Researcher: The target is the autoproteolytic subunit of bacterial DNA polymerase V, an error-prone enzyme that copies past DNA damage.

Target sequence: MIDLENKTENNFLHKKQKHSGFPSPAGDYVENPININELLIKRASSTFLMRFKGNEMLFVGIKDNAILVIDRSITATNGNVVVASVDGNFICRRLIINNKKMLATACHKNSYIDIDLILDFEILGVVTSSINIY

Starting antibody Fv: VH: EVQLVQSGAEVKKPGSSVKVSCKASGGTFRESLYSWVRQAPGQGLEWMGVISAYNGSTNYAQKFQGRVTITADESTSTAYMELSSLRSEDTAVYYCARAEKKKKKVDYWGQGTLVTVSS VL: NFMLTQPHSVSESPGKTVTISCTRSSGSIKSNRVQWYQQRPGSAPTTVIYENTKRPSGVPDRFSGSIDSSSNSASLTISGLKTEDEADYYCQSDYSLKFSWVFGGGTKLTVL

This is the structural model for those sequences.
């Protein structure tokens, strides 16, 4: 089990594993196991995991109890899904940058947070993928 | 030193409007949120709404939605609260309160403005 | 939305310690930061505690704030009670996801 709560900057990723995948000789590429850590984690030193609770992000494919893969090295831009601290509380939202800066849900009836009304705001990182566990 | 100086007491008739001012001195007006809080005689504090002086974004308590308008004027460093369709229940002391984003706390309150609504 | 419930009044003798509770009706007390304000008669409120436990400069260290997750409450504690501490005390929680403040009903502190 991947531990989401240890450190925001800790690396719990396995060492890179070499799998025989697609060599020119006839190899065992159809038998190669998928290494989830290598697939999902591009920059181990800046990547951390968090567990998401709720249904506010269903329309971007993030379900209740999903595991978020978050990279703090990516500069957040308009349309990114981010994890942010809002007055000491962590939330996951879509960043909207237009005339105003907002955080938006992605669900049936969206709600919006005006970033300029937040006293203590920080983007922790960009969500690059999520893992739904059934 | 930051100070918030509010406009003077007002006596109003039911059905009219009142606009209370809150002038800030010291600090950075644009980097602050201004909340308005009222207190009826003998009662507790009641939050009315907030404005960001940076871009004029507001949020109002549901009880006052449709009757309250909060504005800010950077050129005079002044926040305003206007309450319309006044009733006798709106008789209260109205306070402004400032939270500076860099300090991450409410650090100053205005002296209060008594608004009396009577026929 | 949630409510914050305070006792209507508390009293204690000079030199003693008093604790004023602030209980949250729904959601966790830890979800939002709690402030405490002192209001003397005829005066504007002043901040005595912010961010659950912190004192602004000029507030004596005999004022302290705490959070108790098991009772879902915040508390203001005043030790070494002085007659000048006689005032109304309000807890307030910032409800940042709704951009609103929630005040407790207030507690009148009587000294002796």
């Amino acid at each position: 089990m991947i531990d989401l709560e240890n450190k925001t900057e800790n690396n719990f990723l396995h060492k890179k594993q070499k799998h025989s995948g697609f060599p020119s000789p006839a190899g065992d590429y159809v038998e190669n196991p998928i290494n989830i850590n290598e697939l999902l984690i591009k920059r181990a030193s800046s990547t951390f995991l968090m567990r998401f609770k709720g249904n506010e992000m269903l329309f971007v494919g993030i379900k209740d109890n999903a595991i978020l893969v978050i990279d703090r090295s990516i500069t957040a831009t308009n349309g990114n899904v981010v994890v942010a601290s809002v007055d000491g509380n962590f939330i996951c939202r879509r960043l909207i940058i237009n005339n105003k800066k907002m955080l938006a849900t992605a669900c049936h009836k969206n709600s919006y947070i005006d970033i300029d009304l937040i006293l203590d705001f920080e983007i922790l990182g960009v969500v690059t993928s999520s893992i739904n566990i059934y | 030193e930051v100070q918030l100086v509010q406009s003077g007491a007002e006596v109003k008739k039911p059905g009219s409007s009142v606009k209370v001012s809150c002038k800030a001195s010291g600090g950075t007006f644009r980097e602050s949120l201004y909340s308005w809080v009222r207190q009826a005689p003998g009662q507790g504090l009641e939050w009315m709404g907030v404005i960001s002086a940076y871009n004029g974004s507001t949020n109002y308590a549901q009880k006052f939605q449709g009757r309250v308008t909060i504005t800010a004027d950077e050129s005079t460093s002044t926040a305003y609260m206007e309450l319309s369709s006044l009733r006798s229940e709106d008789t209260a002391v109205y306070y402004c309160a400032r939270a500076e984003k860099k300090k991450k706390k409410v650090d100053y309150w205005g002296q209060g403005t008594l608004v009396t609504v009577s026929s | 939305n949630f409510m914050l419930t305070q006792p209507h009044s508390v009293s204690e003798s000079p030199g003693k310690t008093v604790t004023i509770s602030c209980t949250r009706s729904s959601g966790s007390i830890k979800s939002n930061r709690v402030q405490w304000y002192q209001q003397r008669p005829g005066s504007a409120p002043t901040t005595v505690i912010y961010e659950n436990t912190k004192r602004p400069s000029g507030v004596p260290d005999r004022f302290s704030g705490s959070i108790d997750s098991s009772s879902n409450s915040a508390s203001l504690t005043i030790s070494g009670l002085k007659t000048e501490d006689e005032a109304d005390y309000y807890c307030q929680s910032d409800y940042s996801l709704k951009f609103s403040w929630v005040f407790g009903g207030g507690t009148k502190l009587t000294v002796l």

What is the site like?

Modeller: It centres on a strand and loop where hydrophobic Ile113, Leu117, Ile118 and Leu119 mingle with acidic Asp114, Asp116 and Asp120. Binder residues carry VH or VL, numbered sequentially along each chain; unlabelled residues are the target's. All structures and outcomes here are computed, not measured, and may be mistaken.

Researcher: VH Leu33, in CDR-H1, rests against Leu117. What happens to binding with VH p.Leu33Tyr?

Modeller: It probably deteriorates sharply. No reliable pose emerges, perhaps because the rigid ring fits poorly beside Leu117.

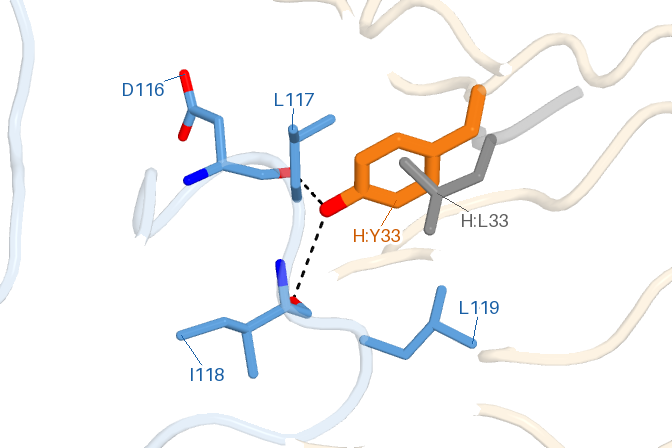
VH p.Leu33Tyr near Asp116 through Leu119, with the old side chain gray, the new orange and target residues blue. Only one of the repeated predictions is pictured each time, with dashes for its possible hydrogen bonds; the text counts only contacts that most of the models share.

Researcher: VH Ser57, in CDR-H2, hydrogen-bonds to Asp114 and touches Leu117. Would I regret ordering VH p.Ser57Trp?

Modeller: Probably; predicted binding gets much worse. The complex becomes uncertain, suggesting that an indole cannot replace this small hydrogen-bonding group.

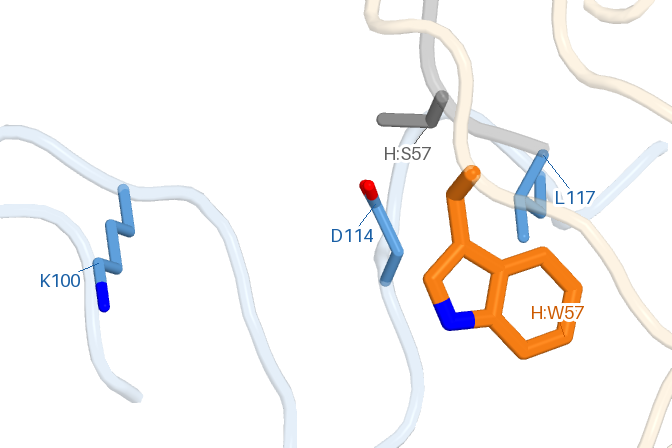
VH p.Ser57Trp with Lys100, Asp114 and Leu117.

Researcher: VL Phe99, in CDR-L3, contacts Ile113, Asp114, Leu117 and Ile118. Would VL p.Phe99Trp be a step backward?

Modeller: Yes, modelled binding worsens. Tryptophan keeps those contacts and adds Ile115, but its bulk may cost more than it contributes.

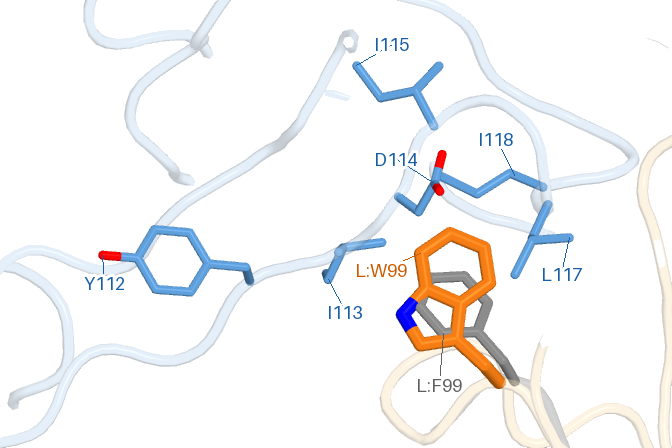
VL p.Phe99Trp with Ile113, Ile115 and Leu117.

Researcher: VH Val50, in CDR-H2, only grazes Leu117. Would VH p.Val50Tyr hurt binding?

Modeller: Yes, it's predicted to hurt badly. No convincing arrangement remains, possibly because the ring needs more room than is available.

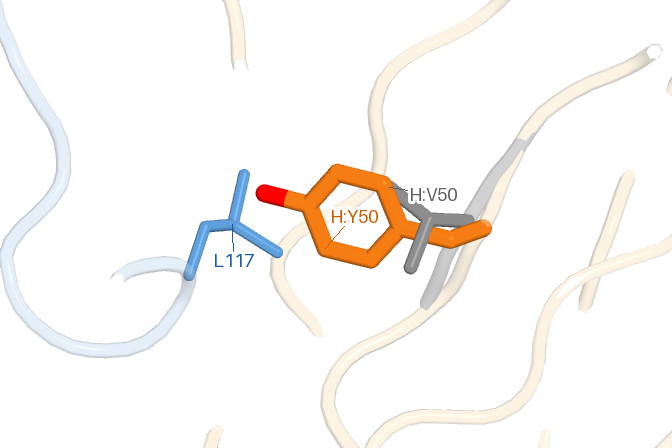
VH p.Val50Tyr overlaid on the incumbent's pose, beside Leu117.

Researcher: VH Glu100, in CDR-H3, brushes Leu119; VL Arg33, in CDR-L1, touches Asp87 and salt-bridges Asp120. What happens with VH p.Glu100Leu + VL p.Arg33Lys?

Modeller: Binding probably deteriorates. The leucine still only brushes Leu119, and the lysine holds no steady contact. VH Ser52 also loses its bond to Asp116's backbone, and VL Phe99 its contact with Asp114. The lost salt bridge may matter, but neither mutation can be blamed alone.

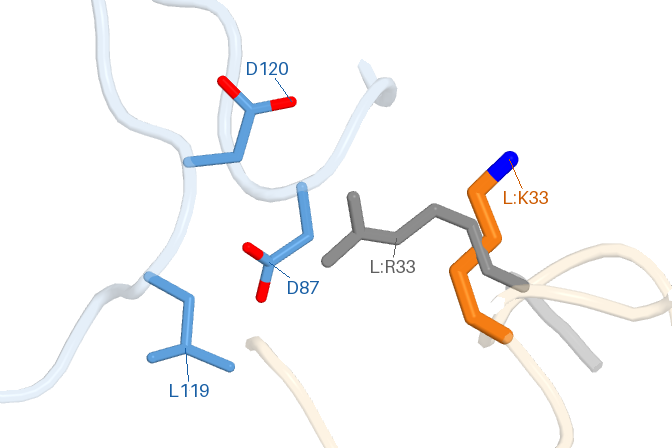
VL p.Arg33Lys with Asp87, Leu119 and Asp120.

Researcher: Returning to VL Phe99, against Ile113, Asp114, Leu117 and Ile118, is VL p.Phe99Leu an order I'd regret?

Modeller: No, predicted binding improves, making this variant the incumbent. Leucine gives up Ile118 but keeps the rest, so a smaller side chain may sit more comfortably.

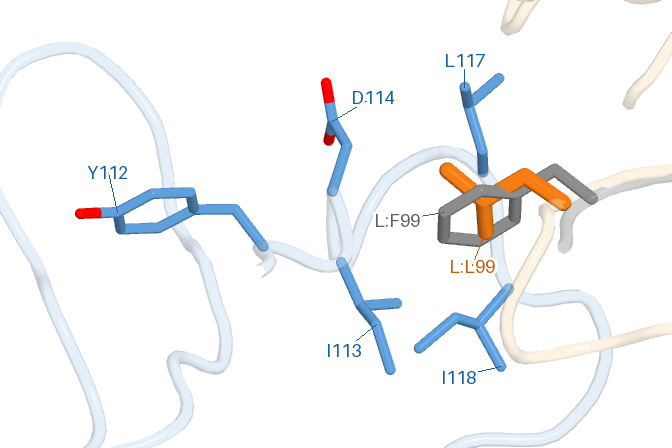
VL p.Phe99Leu with Ile113, Asp114, Leu117 and Ile118.

Researcher: Neither VH Tyr34 in CDR-H1 nor VH Asp107 in CDR-H3 steadily touches the target. Would VH p.Tyr34Phe + VH p.Asp107Pro be a step backward?

Modeller: No, a predicted step forward, and both join the incumbent. Neither makes steady contact, but CDR-H3 engages differently. VH Lys102 gains a backbone-to-backbone hydrogen bond with Leu119. VH Lys105 meets Leu119 and takes over the Asp120 salt bridge from VH Lys104, while VH Ala99 leaves Leu119. Proline might reshape the loop, though the mutations' contributions cannot be separated.

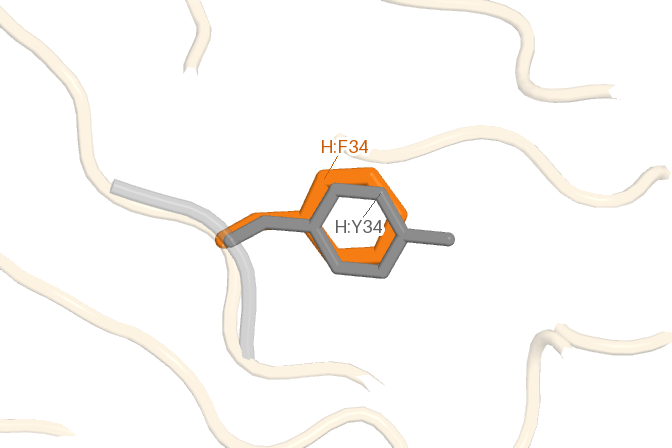
VH p.Tyr34Phe, with no target residue near enough to draw.

Researcher: VH Ser52, in CDR-H2, sits against Asp116 and hydrogen-bonds to its backbone. Would VH p.Ser52Asp hurt?

Modeller: Yes, it's expected to hurt severely. No dependable pose results, plausibly because the two carboxylates repel.

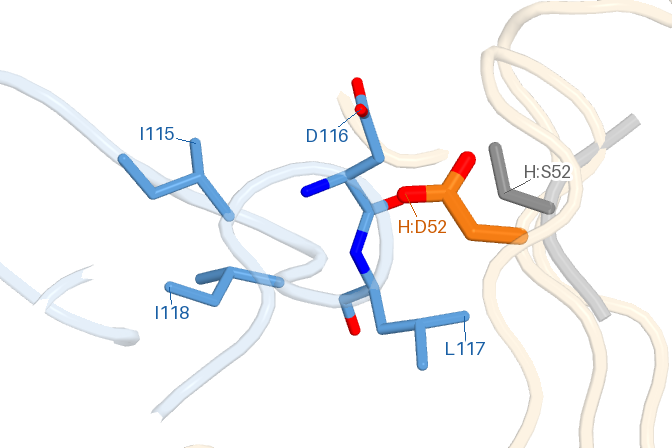
VH p.Ser52Asp overlaid on the incumbent's pose, near Ile115 through Ile118.

Researcher: VL Leu99 touches Ile113, Asp114 and Leu117. How does binding respond to VL p.Leu99Tyr?

Modeller: It probably weakens. Tyrosine adds Ile118 and hydrogen bonds to the backbones of Tyr112 and Asp114, and VH Ala99 regains Leu119. Accommodating the ring may outweigh those gains.

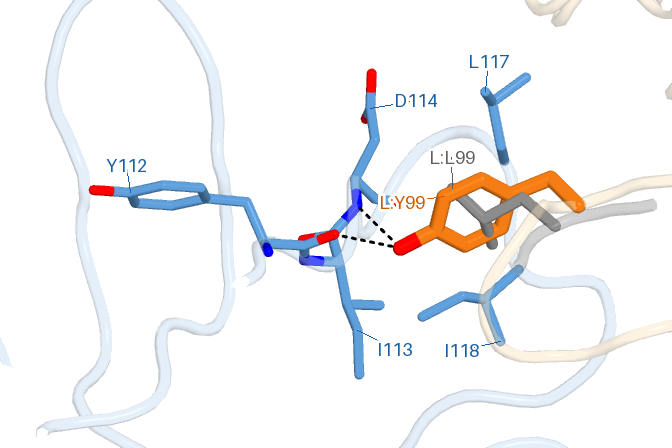
VL p.Leu99Tyr with Tyr112, Asp114 and Ile118.

Researcher: VH Ser57 still bonds to Asp114 beside Leu117. Would I regret VH p.Ser57Thr?

Modeller: Probably; computed binding gets worse. Threonine touches both residues but loses the hydrogen bond, although VH Ala99 regains Leu119. The extra methyl may misdirect the hydroxyl.

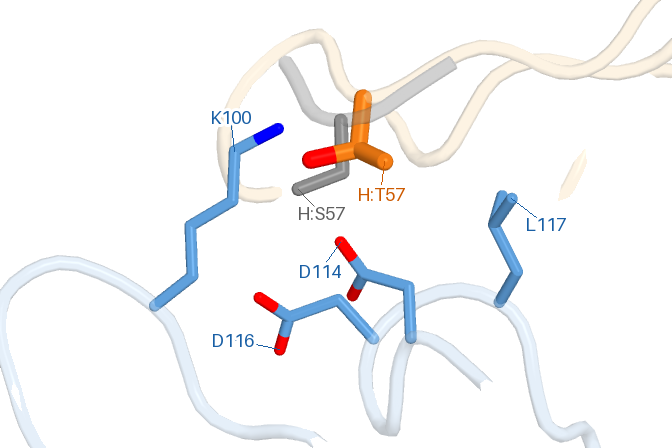
VH p.Ser57Thr with Asp114, Asp116 and Leu117.

Researcher: Would VL p.Leu99Trp, replacing the leucine against Ile113, Asp114 and Leu117, set the binder back?

Modeller: Yes, predicted binding worsens greatly. Tryptophan touches the same residues, while VH Ala99 picks up Leu119 and VL Arg33 picks up Asp87. Those contacts don't explain the drop; crowding might.

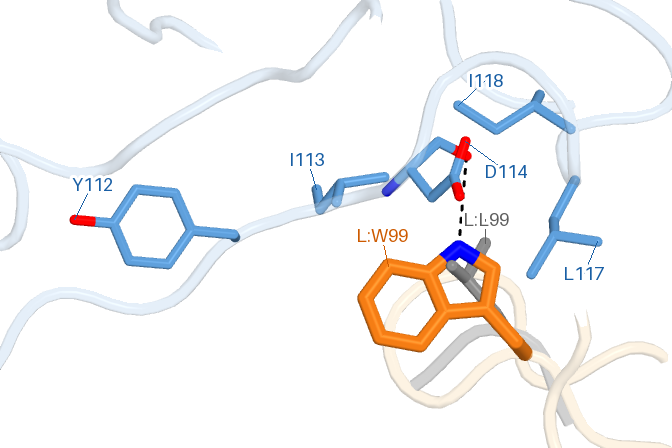
VL p.Leu99Trp with Ile113, Asp114 and Leu117.

Researcher: VH Leu33 now contacts both Leu117 and Leu119. Would VH p.Leu33Tyr hurt on this incumbent?

Modeller: Yes, it's predicted to hurt badly. The pose shifts: tyrosine keeps only Leu119, VH Ser52 loses Asp116, and VH Lys101 loses Leu119. New contacts, including VH Tyr54 against Asp116 and a bond from VH Ser57 to the target's Lys100, apparently cannot compensate.

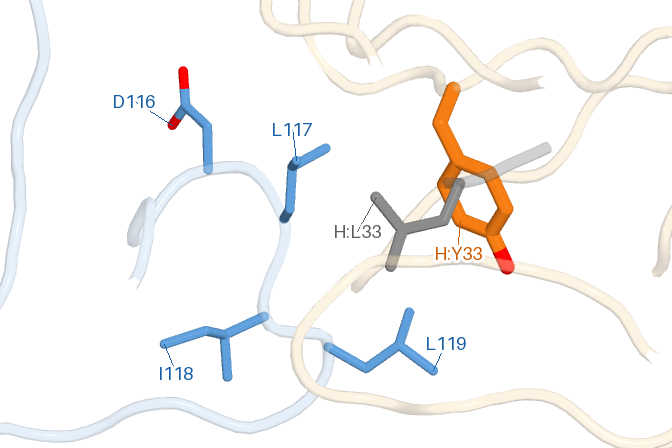
VH p.Leu33Tyr with Asp116 through Leu119.

Researcher: VH Val50 now rests against Leu117. What happens with VH p.Val50Ala?

Modeller: Binding probably deteriorates steeply, and no trustworthy pose emerges. Alanine may leave a gap where tyrosine would overfill the space.

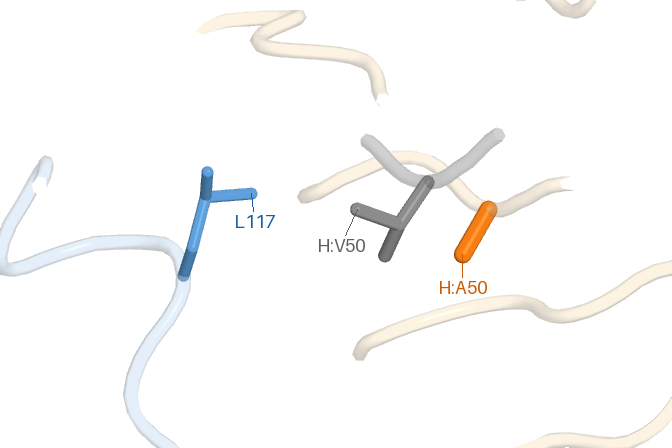
VH p.Val50Ala beside Leu117.

Researcher: Given VL Leu99's contacts with Ile113, Asp114 and Leu117, would I regret ordering VL p.Leu99Asn?

Modeller: No, it's predicted to improve binding and becomes the incumbent. Asparagine loses Ile113, keeps the other two and hydrogen-bonds to Asp114's backbone. Tyrosine also reaches that backbone, so the advantage may lie in bonding without bulk.

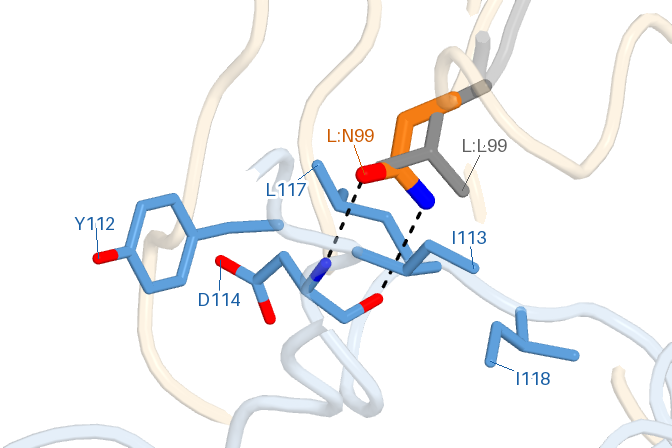
VL p.Leu99Asn with Ile113, Asp114 and Leu117.

Researcher: Would VH p.Leu33Trp, replacing the leucine against Leu117 and Leu119, be a step backward?

Modeller: Yes, modelled binding worsens. Tryptophan adds Ile118 and bonds to Asp116's backbone, but VH Ser52 and VH Lys101 lose their bonds there, probably a poor trade. Tyrosine's penalty is larger, so size alone isn't the explanation.

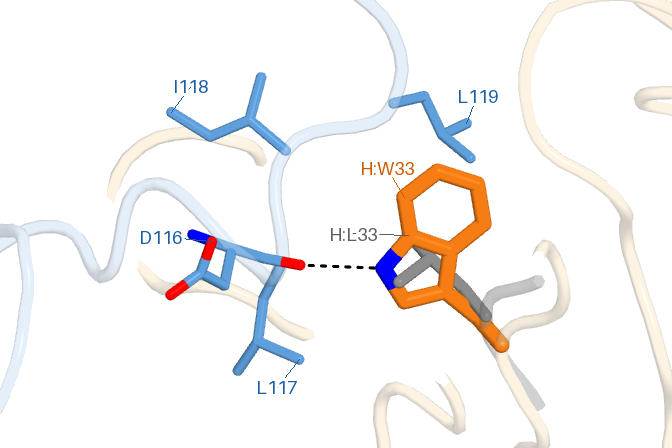
VH p.Leu33Trp with Asp116 through Leu119.

Researcher: VL Arg33 now just skims Leu119. Would VL p.Arg33Ile hurt how the binder sticks?

Modeller: No, the predictions show no real effect, and the incumbent stays. Isoleucine contacts Asp87 while VL Ser96 stops packing there, and VL Leu97 gains Ile113. These exchanges may cancel out.

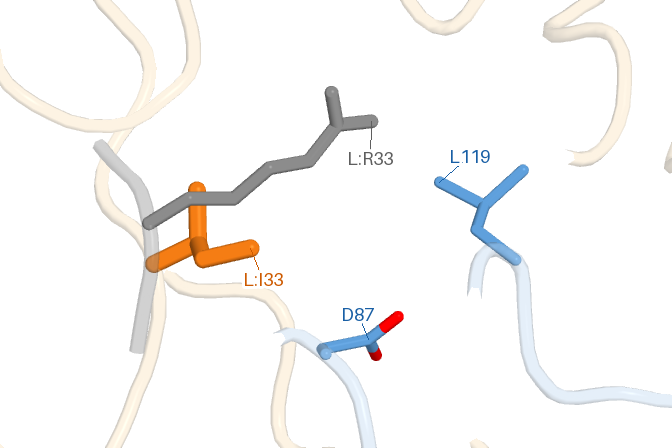
VL p.Arg33Ile with Asp87 and Leu119.

Researcher: Which design comes out best overall?

Modeller: The one carrying VH p.Tyr34Phe + VH p.Asp107Pro + VL p.Phe99Asn. Its predicted binding is far better than the start's, with a confidently modelled interface.

Final sequence: VH: EVQLVQSGAEVKKPGSSVKVSCKASGGTFRESLFSWVRQAPGQGLEWMGVISAYNGSTNYAQKFQGRVTITADESTSTAYMELSSLRSEDTAVYYCARAEKKKKKVPYWGQGTLVTVSS VL: NFMLTQPHSVSESPGKTVTISCTRSSGSIKSNRVQWYQQRPGSAPTTVIYENTKRPSGVPDRFSGSIDSSSNSASLTISGLKTEDEADYYCQSDYSLKNSWVFGGGTKLTVL

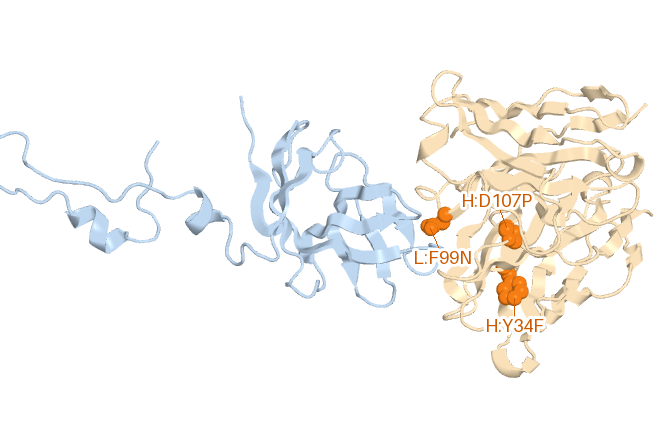
The final complex, target pale blue and binder pale orange, with side chains differing from the start as orange spheres.

Researcher: What does this target want from a binder?

Modeller: The predictions favor medium-sized aliphatic side chains against its leucines: VH Leu33 on Leu117 and Leu119, and VH Val50 on Leu117. Around them, they favor compact hydrogen-bonding groups: VH Ser52 and VH Asn55 at Asp116, VH Ser57 and VL Asn99 at Asp114, and VL Ser96 at Asp87. With VH Phe34 and VH Pro107 present together, CDR-H3 lysines bond to the backbones of Asp116 and Leu119 and pair with Asp120.

They argue against aromatics at VH 33 and VL 99, tyrosine or alanine at VH 50, an acid at VH 52, and even modest enlargement at VH 57. At this site, a close fit appears to matter more than extra contacts.